Biochemist: The target is a DUF2846 domain-containing protein from Gammaproteobacteria, possibly just one domain of it.

Target sequence: MKIIAILLFPLFLTGCYTQTSVKEMIKDTENYQTPYLTSADKGLIYVVRPSSLYGIFKYNVFLDGQSDANQIGYTRGNQYIYFYVEPGQHTVTSTAENTSNVTFDIKAGETQYLIQDASFGFLFGRNSLDKLNPVEGKYYIKHTKLGTLNQASPQ

The starting minibinder, 91 residues: DEEIEITIRLYTGIIDYGDGEIILIFGVQIVIRFSDDERLTISIPIYFLIDKEEGTVTIEINVHIKYEADGEEQEVIRQVIFTLPLDDDDN

This is the structural model for those sequences.
Amino acid sequence: MKIIAILLFPLFLTGCYTQTSVKEMIKDTENYQTPYLTSADKGLIYVVRPSSLYGIFKYNVFLDGQSDANQIGYTRGNQYIYFYVEPGQHTVTSTAENTSNVTFDIKAGETQYLIQDASFGFLFGRNSLDKLNPVEGKYYIKHTKLGTLNQASPQ
Amino acid sequence: DEEIEITIRLYTGIIDYGDGEIILIFGVQIVIRFSDDERLTISIPIYFLIDKEEGTVTIEINVHIKYEADGEEQEVIRQVIFTLPLDDDDN
């Protein structure tokens, strides 16, 4: 074992974050309602960015295309955004140094949570975007703040 | 006898969001190569988010240490973020 491996080992131990279990998330959120009501005729999408890594940088969020007209808003670390969509198939896109997207069907009255993560890049980090189950979604929204929504046209 | 190679890369950058927010980027990357199969990479980017409307600077420091040996790697990431007023403590 090399001296460098010995010196790095304590750094791995001191950096441990306690993972929150599903049971703990349920208990933490049992009296919490997410801030935006479901809609009888539209789907509701949340995009939550719970990590503080690269947190001062804006990660842009787009709906059904990547032009400026499709931009819903952006997040910084520890922020979420939300938006209503017509029922049907939609693609949500997240941009940082790279581009990630997720495509899914959503029904009227349904809520879909998406997690936006940050990972190491060259300047302002790389992103990922994935579906998130409602328990984790509710938990992360409770522990983050509202990001920035553009005044998008009423679509 | 293996020769240790050290490479140091310094970088800077500016992102102007155009809404009164500017990010200044400073960073250093140090790569220490012990052999063809063993190296240590230390990356320390420092970011300054200047918010003219709020009159603040937010500082983000990300320390990334990566050790690679024999096709395996170990990583440590540590972060500090804090916000200061732009003019308060100097005047």

What is the site like?

Structural biologist: The binder's strands meet the target's greasy N-terminal helical stretch and its loops around S52–K58, R76 and F120–L123. All structures and binding outcomes here are computed, and none comes from an experiment.

Biochemist: Each design mutates the baseline, the best binder so far. What about F34→E, E38→F and V76→L?

Structural biologist: On strand 2, F34 contacts target I4; on strand 5, V76 contacts target L11 and F12. E38, on strand 3, has no steady partner. Expected affinity is essentially unchanged, so the baseline stays. L76 keeps both contacts, and F38 covers target M1 and I4, perhaps compensating for E34, which only grazes M1.

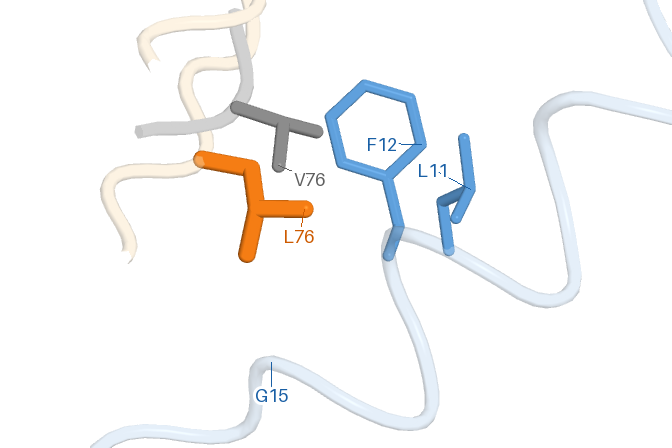
V76→L beside target L11, F12 and G15, with the old side chain gray, the new orange and the target blue. Dashes in these pictures mark polar contacts in a single prediction; some don't hold up in repeat predictions, and the text doesn't count them.

Biochemist: And Y17→T with Y67→L?

Structural biologist: Y17, in a loop, lies against target K58 and hydrogen-bonds to its backbone; Y67, on strand 4, touches target L8. The pair is expected to reduce affinity sharply. No reliable complex emerges, so either lost ring could be responsible.

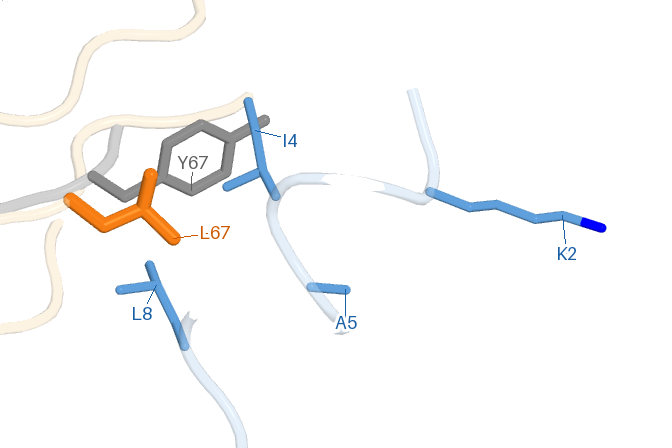
Y67→L near target K2, I4, A5 and L8.

Biochemist: What happens with E38→D and E60→Y?

Structural biologist: E38 lacks a partner, while E60, on strand 4, hydrogen-bonds to the backbone of target Y54, G55 and I56. Affinity is expected to fall. Y60 only rests on I56, and the binder shifts, trading contacts elsewhere. A bulky phenol probably cannot replace a carboxylate's grip on that backbone.

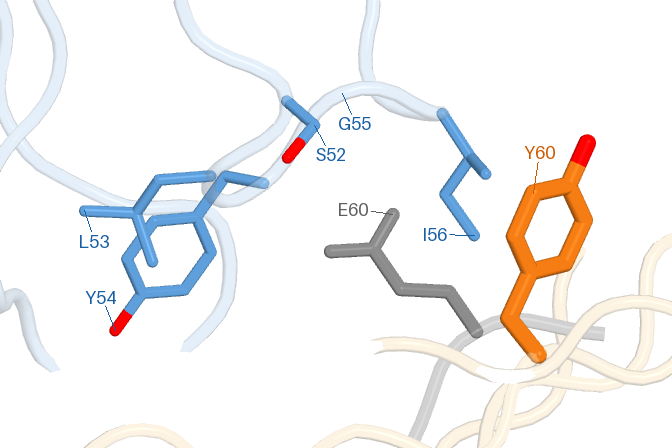
E60→Y at the target's S52–I56 loop.

Biochemist: How about F48→Y and I77→V?

Structural biologist: F48, on strand 3, brushes target I56; I77, on strand 5, contacts target F120. These should leave predicted affinity about level, and neither is kept. Both conservative replacements behave like the originals, though binder T58 loses touch with I56.

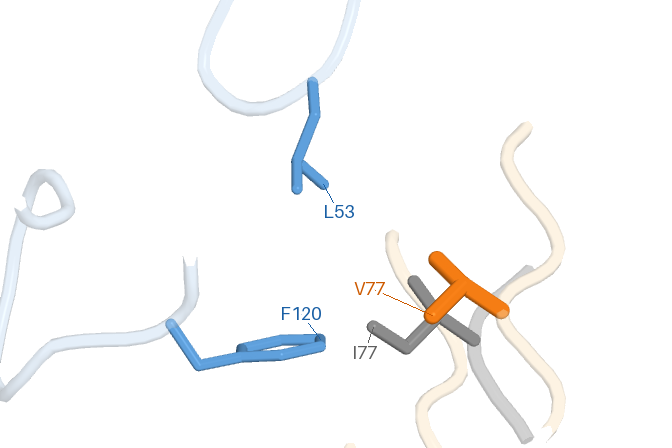
I77→V near target L53 and F120.

Biochemist: Suppose we take I23→Y and L49→V?

Structural biologist: I23, on strand 2, meets target I56 and F57, and L49, on strand 3, also meets I56. A large reduction in affinity is expected, with no trustworthy binding arrangement. Enlarging one side chain while shortening the other may spoil the hydrophobic fit.

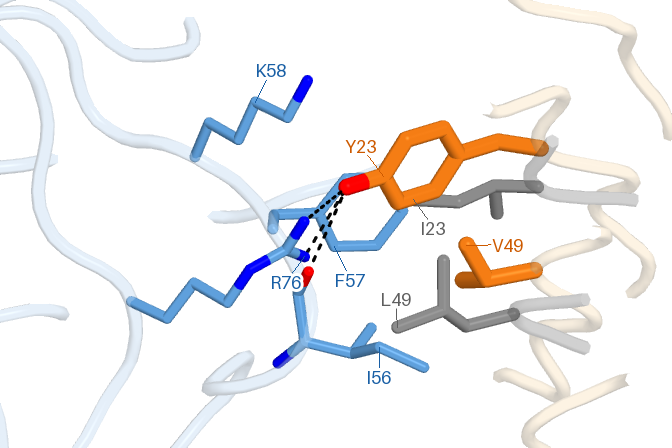
I23→Y and L49→V near target I56, F57, K58 and R76.

Biochemist: What do R9→L and Q79→H do?

Structural biologist: R9, on strand 1, makes no lasting contact; Q79, on strand 5, hydrogen-bonds to target S52. This design is expected to enhance affinity and becomes the baseline. H79 keeps one bond to S52, adds packing against target L53 and bonds to its backbone. A polar ring plausibly suits both jobs, although L9, still without a partner, could contribute indirectly.

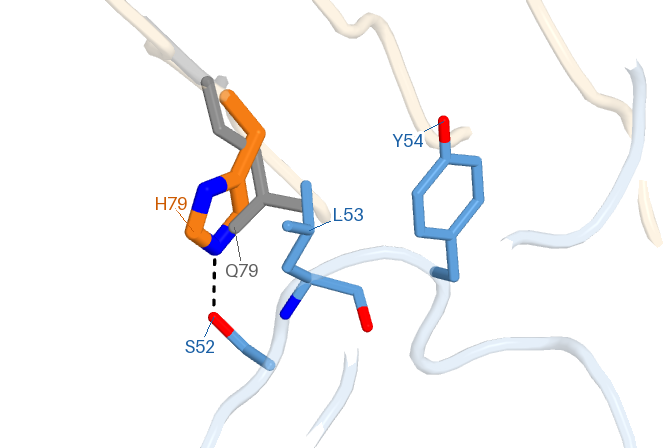
Q79→H beside target S52, L53 and Y54.

Biochemist: And E21→D, Y47→Q and E75→N?

Structural biologist: E21, on strand 2, forms salt bridges with target K58 and R76. Y47, on strand 3, nestles among target Y54, I56, F57 and L123, bonding to L123's backbone. E75, on strand 5, has no steady contact. Expected affinity drops steeply, and the complex becomes uncertain. Losing the ring or shortening the acid could each explain it.

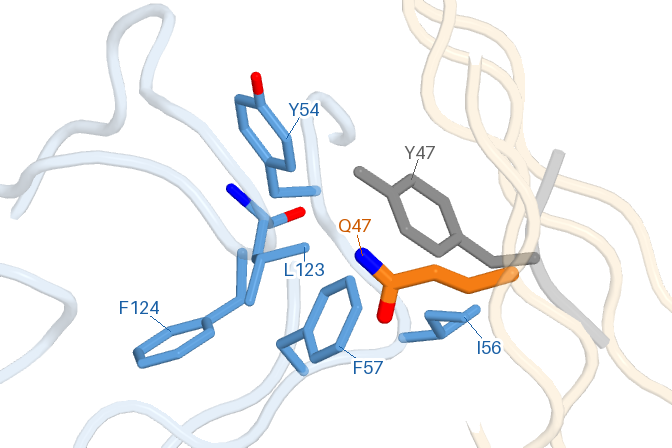
Y47→Q, overlaid on the earlier pose, near target Y54, I56, F57, L123 and F124.

Biochemist: What about Y17→D with N62→F?

Structural biologist: Y17 holds target K58, while N62, on strand 4, skims target L53 and Y54. Together they are expected to reduce affinity. F62 gains packing on both, but D17 scarcely reaches K58, and some contacts with target I56 and F57 disappear. An opposite charge seems a poor substitute for tyrosine's reach and surface.

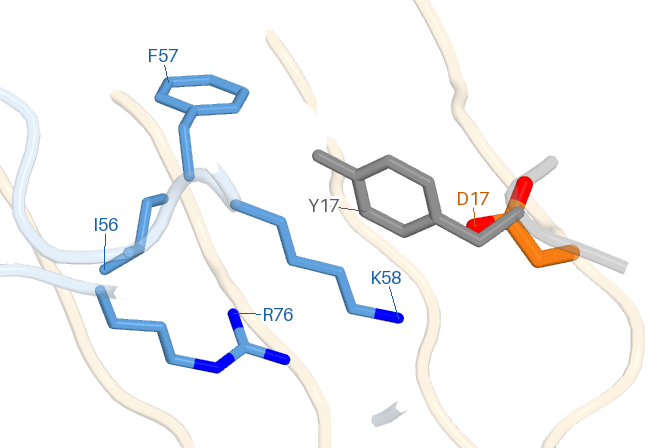
Y17→D near target I56, F57, K58 and R76.

Biochemist: And E60→D with Y67→Q?

Structural biologist: E60 grips the target loop's backbone, and Y67 now rests on target F12. Lower affinity is expected. D60 loses the hydrogen bonds, Q67 finds no partner, and the binder moves, pulling H79 off target L53. Aspartate is probably too short, though the missing ring may also matter.

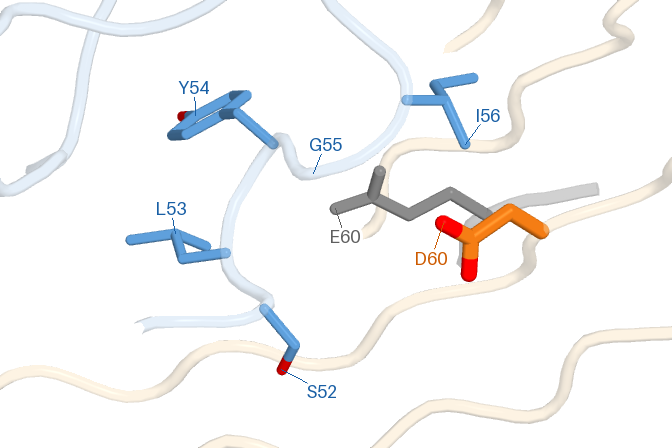
E60→D at the target's S52–I56 loop.

Biochemist: How do S43→T and I77→T fare?

Structural biologist: S43, on strand 3, touches target F120, and I77 now touches target L53. The pair is expected to enhance affinity, making a new baseline. Both threonines keep those partners, while binder L9 and Y11 gain packing on target F122. That extra hydrophobic contact may help, but how the mutations produce it is unclear.

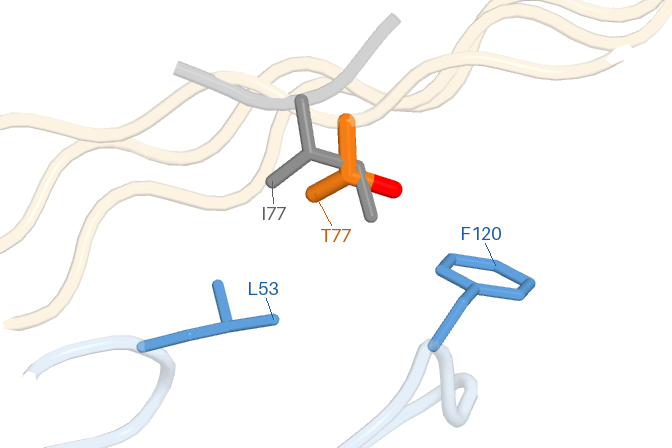
I77→T near target L53 and F120.

Biochemist: What about E21→N, E60→L and H79→L?

Structural biologist: E21 pairs with target K58 and R76, E60 bonds to the target's Y54–I56 backbone, and H79 to target S52 and L53. Affinity is expected to fall drastically, with no dependable placement of the binder. Removing three polar anchors together is the likely cause.

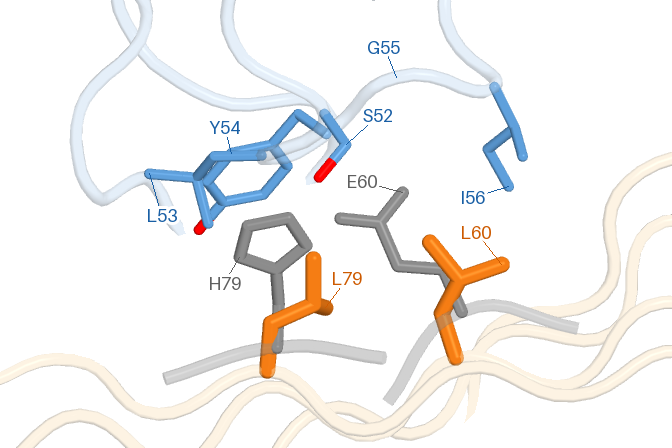
E60→L and H79→L at the target's S52–I56 loop.

Biochemist: And H79→L with T58→V?

Structural biologist: H79 both bonds to and packs against target S52 and L53; T58, on strand 4, contacts target I56. This is expected to reduce affinity. Both replacements preserve the packing, but leucine's side chain cannot hydrogen-bond, which probably outweighs a bond gained between binder R78 and target T14.

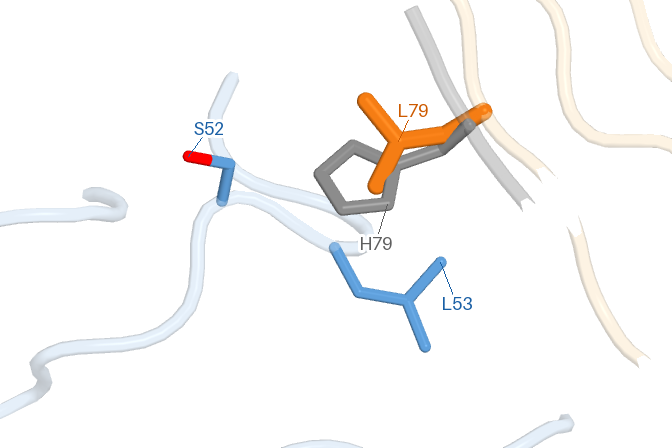
H79→L beside target S52 and L53.

Biochemist: Then E38→Q, E60→D and I81→K?

Structural biologist: E38 now forms a salt bridge with target K2, E60 holds the target loop, and I81, on strand 5, touches target S52. The expected loss of affinity is large, and no convincing complex forms. Shortening E60 may be compounded by the lost salt bridge or the added lysine charge.

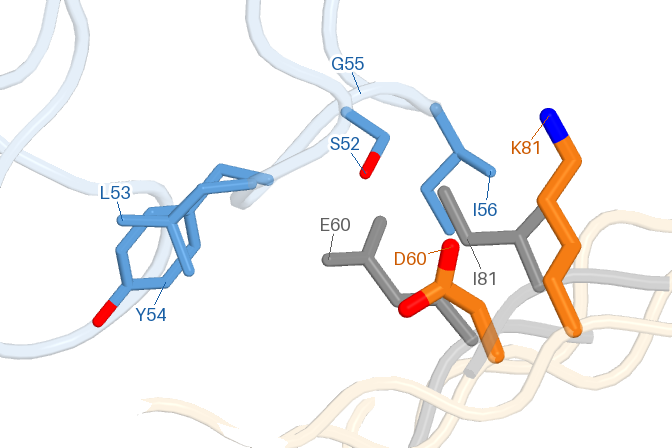
E60→D and I81→K at the target's S52–I56 loop.

Biochemist: What if those positions take E38→D, E60→L and I81→M?

Structural biologist: The starting contacts are the same: target K2, the Y54–I56 backbone and S52, respectively. This combination is expected to reduce affinity greatly. D38 loses K2, M81 moves onto target G55 and I56, and L60 packs without hydrogen bonds. Hydrophobic contact apparently cannot repay the lost polar interactions.

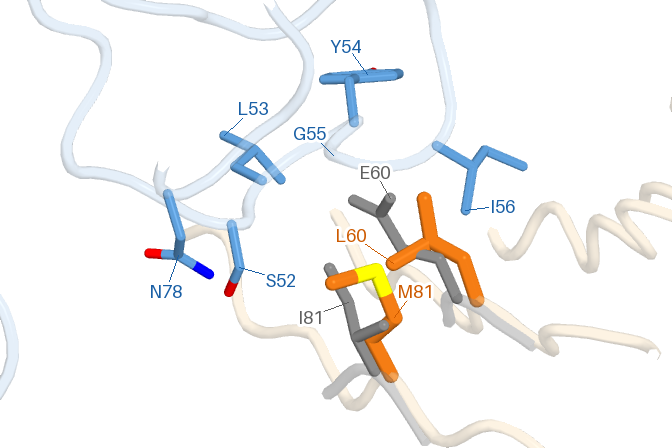
E60→L and I81→M near target S52–I56 and N78.

Biochemist: And I14→T, N62→I and I65→V?

Structural biologist: I14, on strand 1, and I65, on strand 4, lack steady partners; N62 only skims target L53 and Y54. Enhanced affinity is expected, and all three are kept. I62 packs against L53 and Y54, V65 reaches target L8, and T14 stays free. Binder V76 and R78 engage target L11, while H79 loses its backbone bond to L53. Better hydrophobic coverage is a plausible reason.

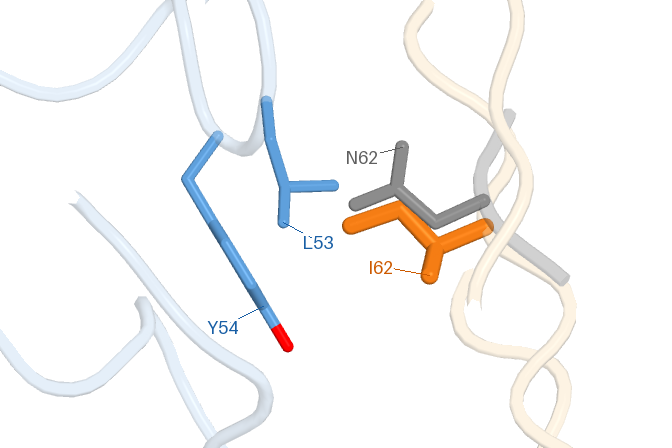
N62→I beside target L53 and Y54.

Biochemist: Which design is best overall?

Structural biologist: That last one, carrying R9→L, I14→T, S43→T, N62→I, I65→V, I77→T and Q79→H. Its modelled interface is confident, and it is expected to enhance affinity greatly over the start.

Its sequence: DEEIEITILLYTGTIDYGDGEIILIFGVQIVIRFSDDERLTITIPIYFLIDKEEGTVTIEIIVHVKYEADGEEQEVTRHVIFTLPLDDDDN

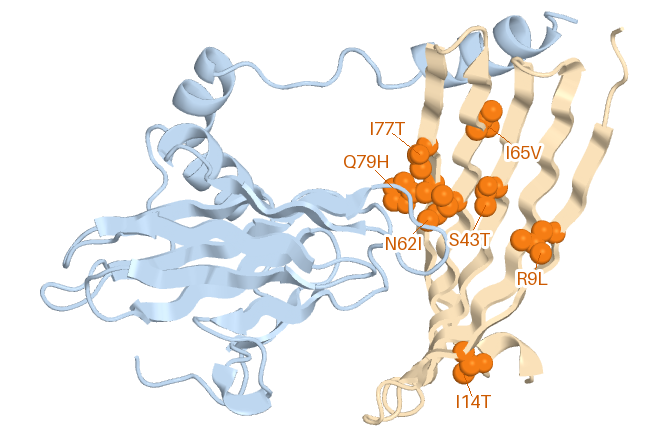
The final complex, target pale blue and binder pale orange, with side chains changed from the start as orange spheres.

Biochemist: So what does this target want from a binder?

Structural biologist: The predictions favor hydrophobic packing pinned by polar anchors of the right length. For the target's S52–F57 loop, that means glutamate at binder position 60 to bond to the backbone, histidine at 79, and I23, Y47, L49 and I62 against the greasy side chains. Binder Y17, D19 and E21 hold target K58, with E21 also reaching R76. Binder L9 and Y11 cover target F122, while F34, V65, Y67 and V76 line the helical stretch.

Mutations came in groups, so individual blame is tentative, but every design replacing E60, Y17 or H79 has lower predicted affinity. The predictions argue against shortening the anchoring glutamates, shrinking the contact tyrosines, or trading hydrogen bonds for grease alone.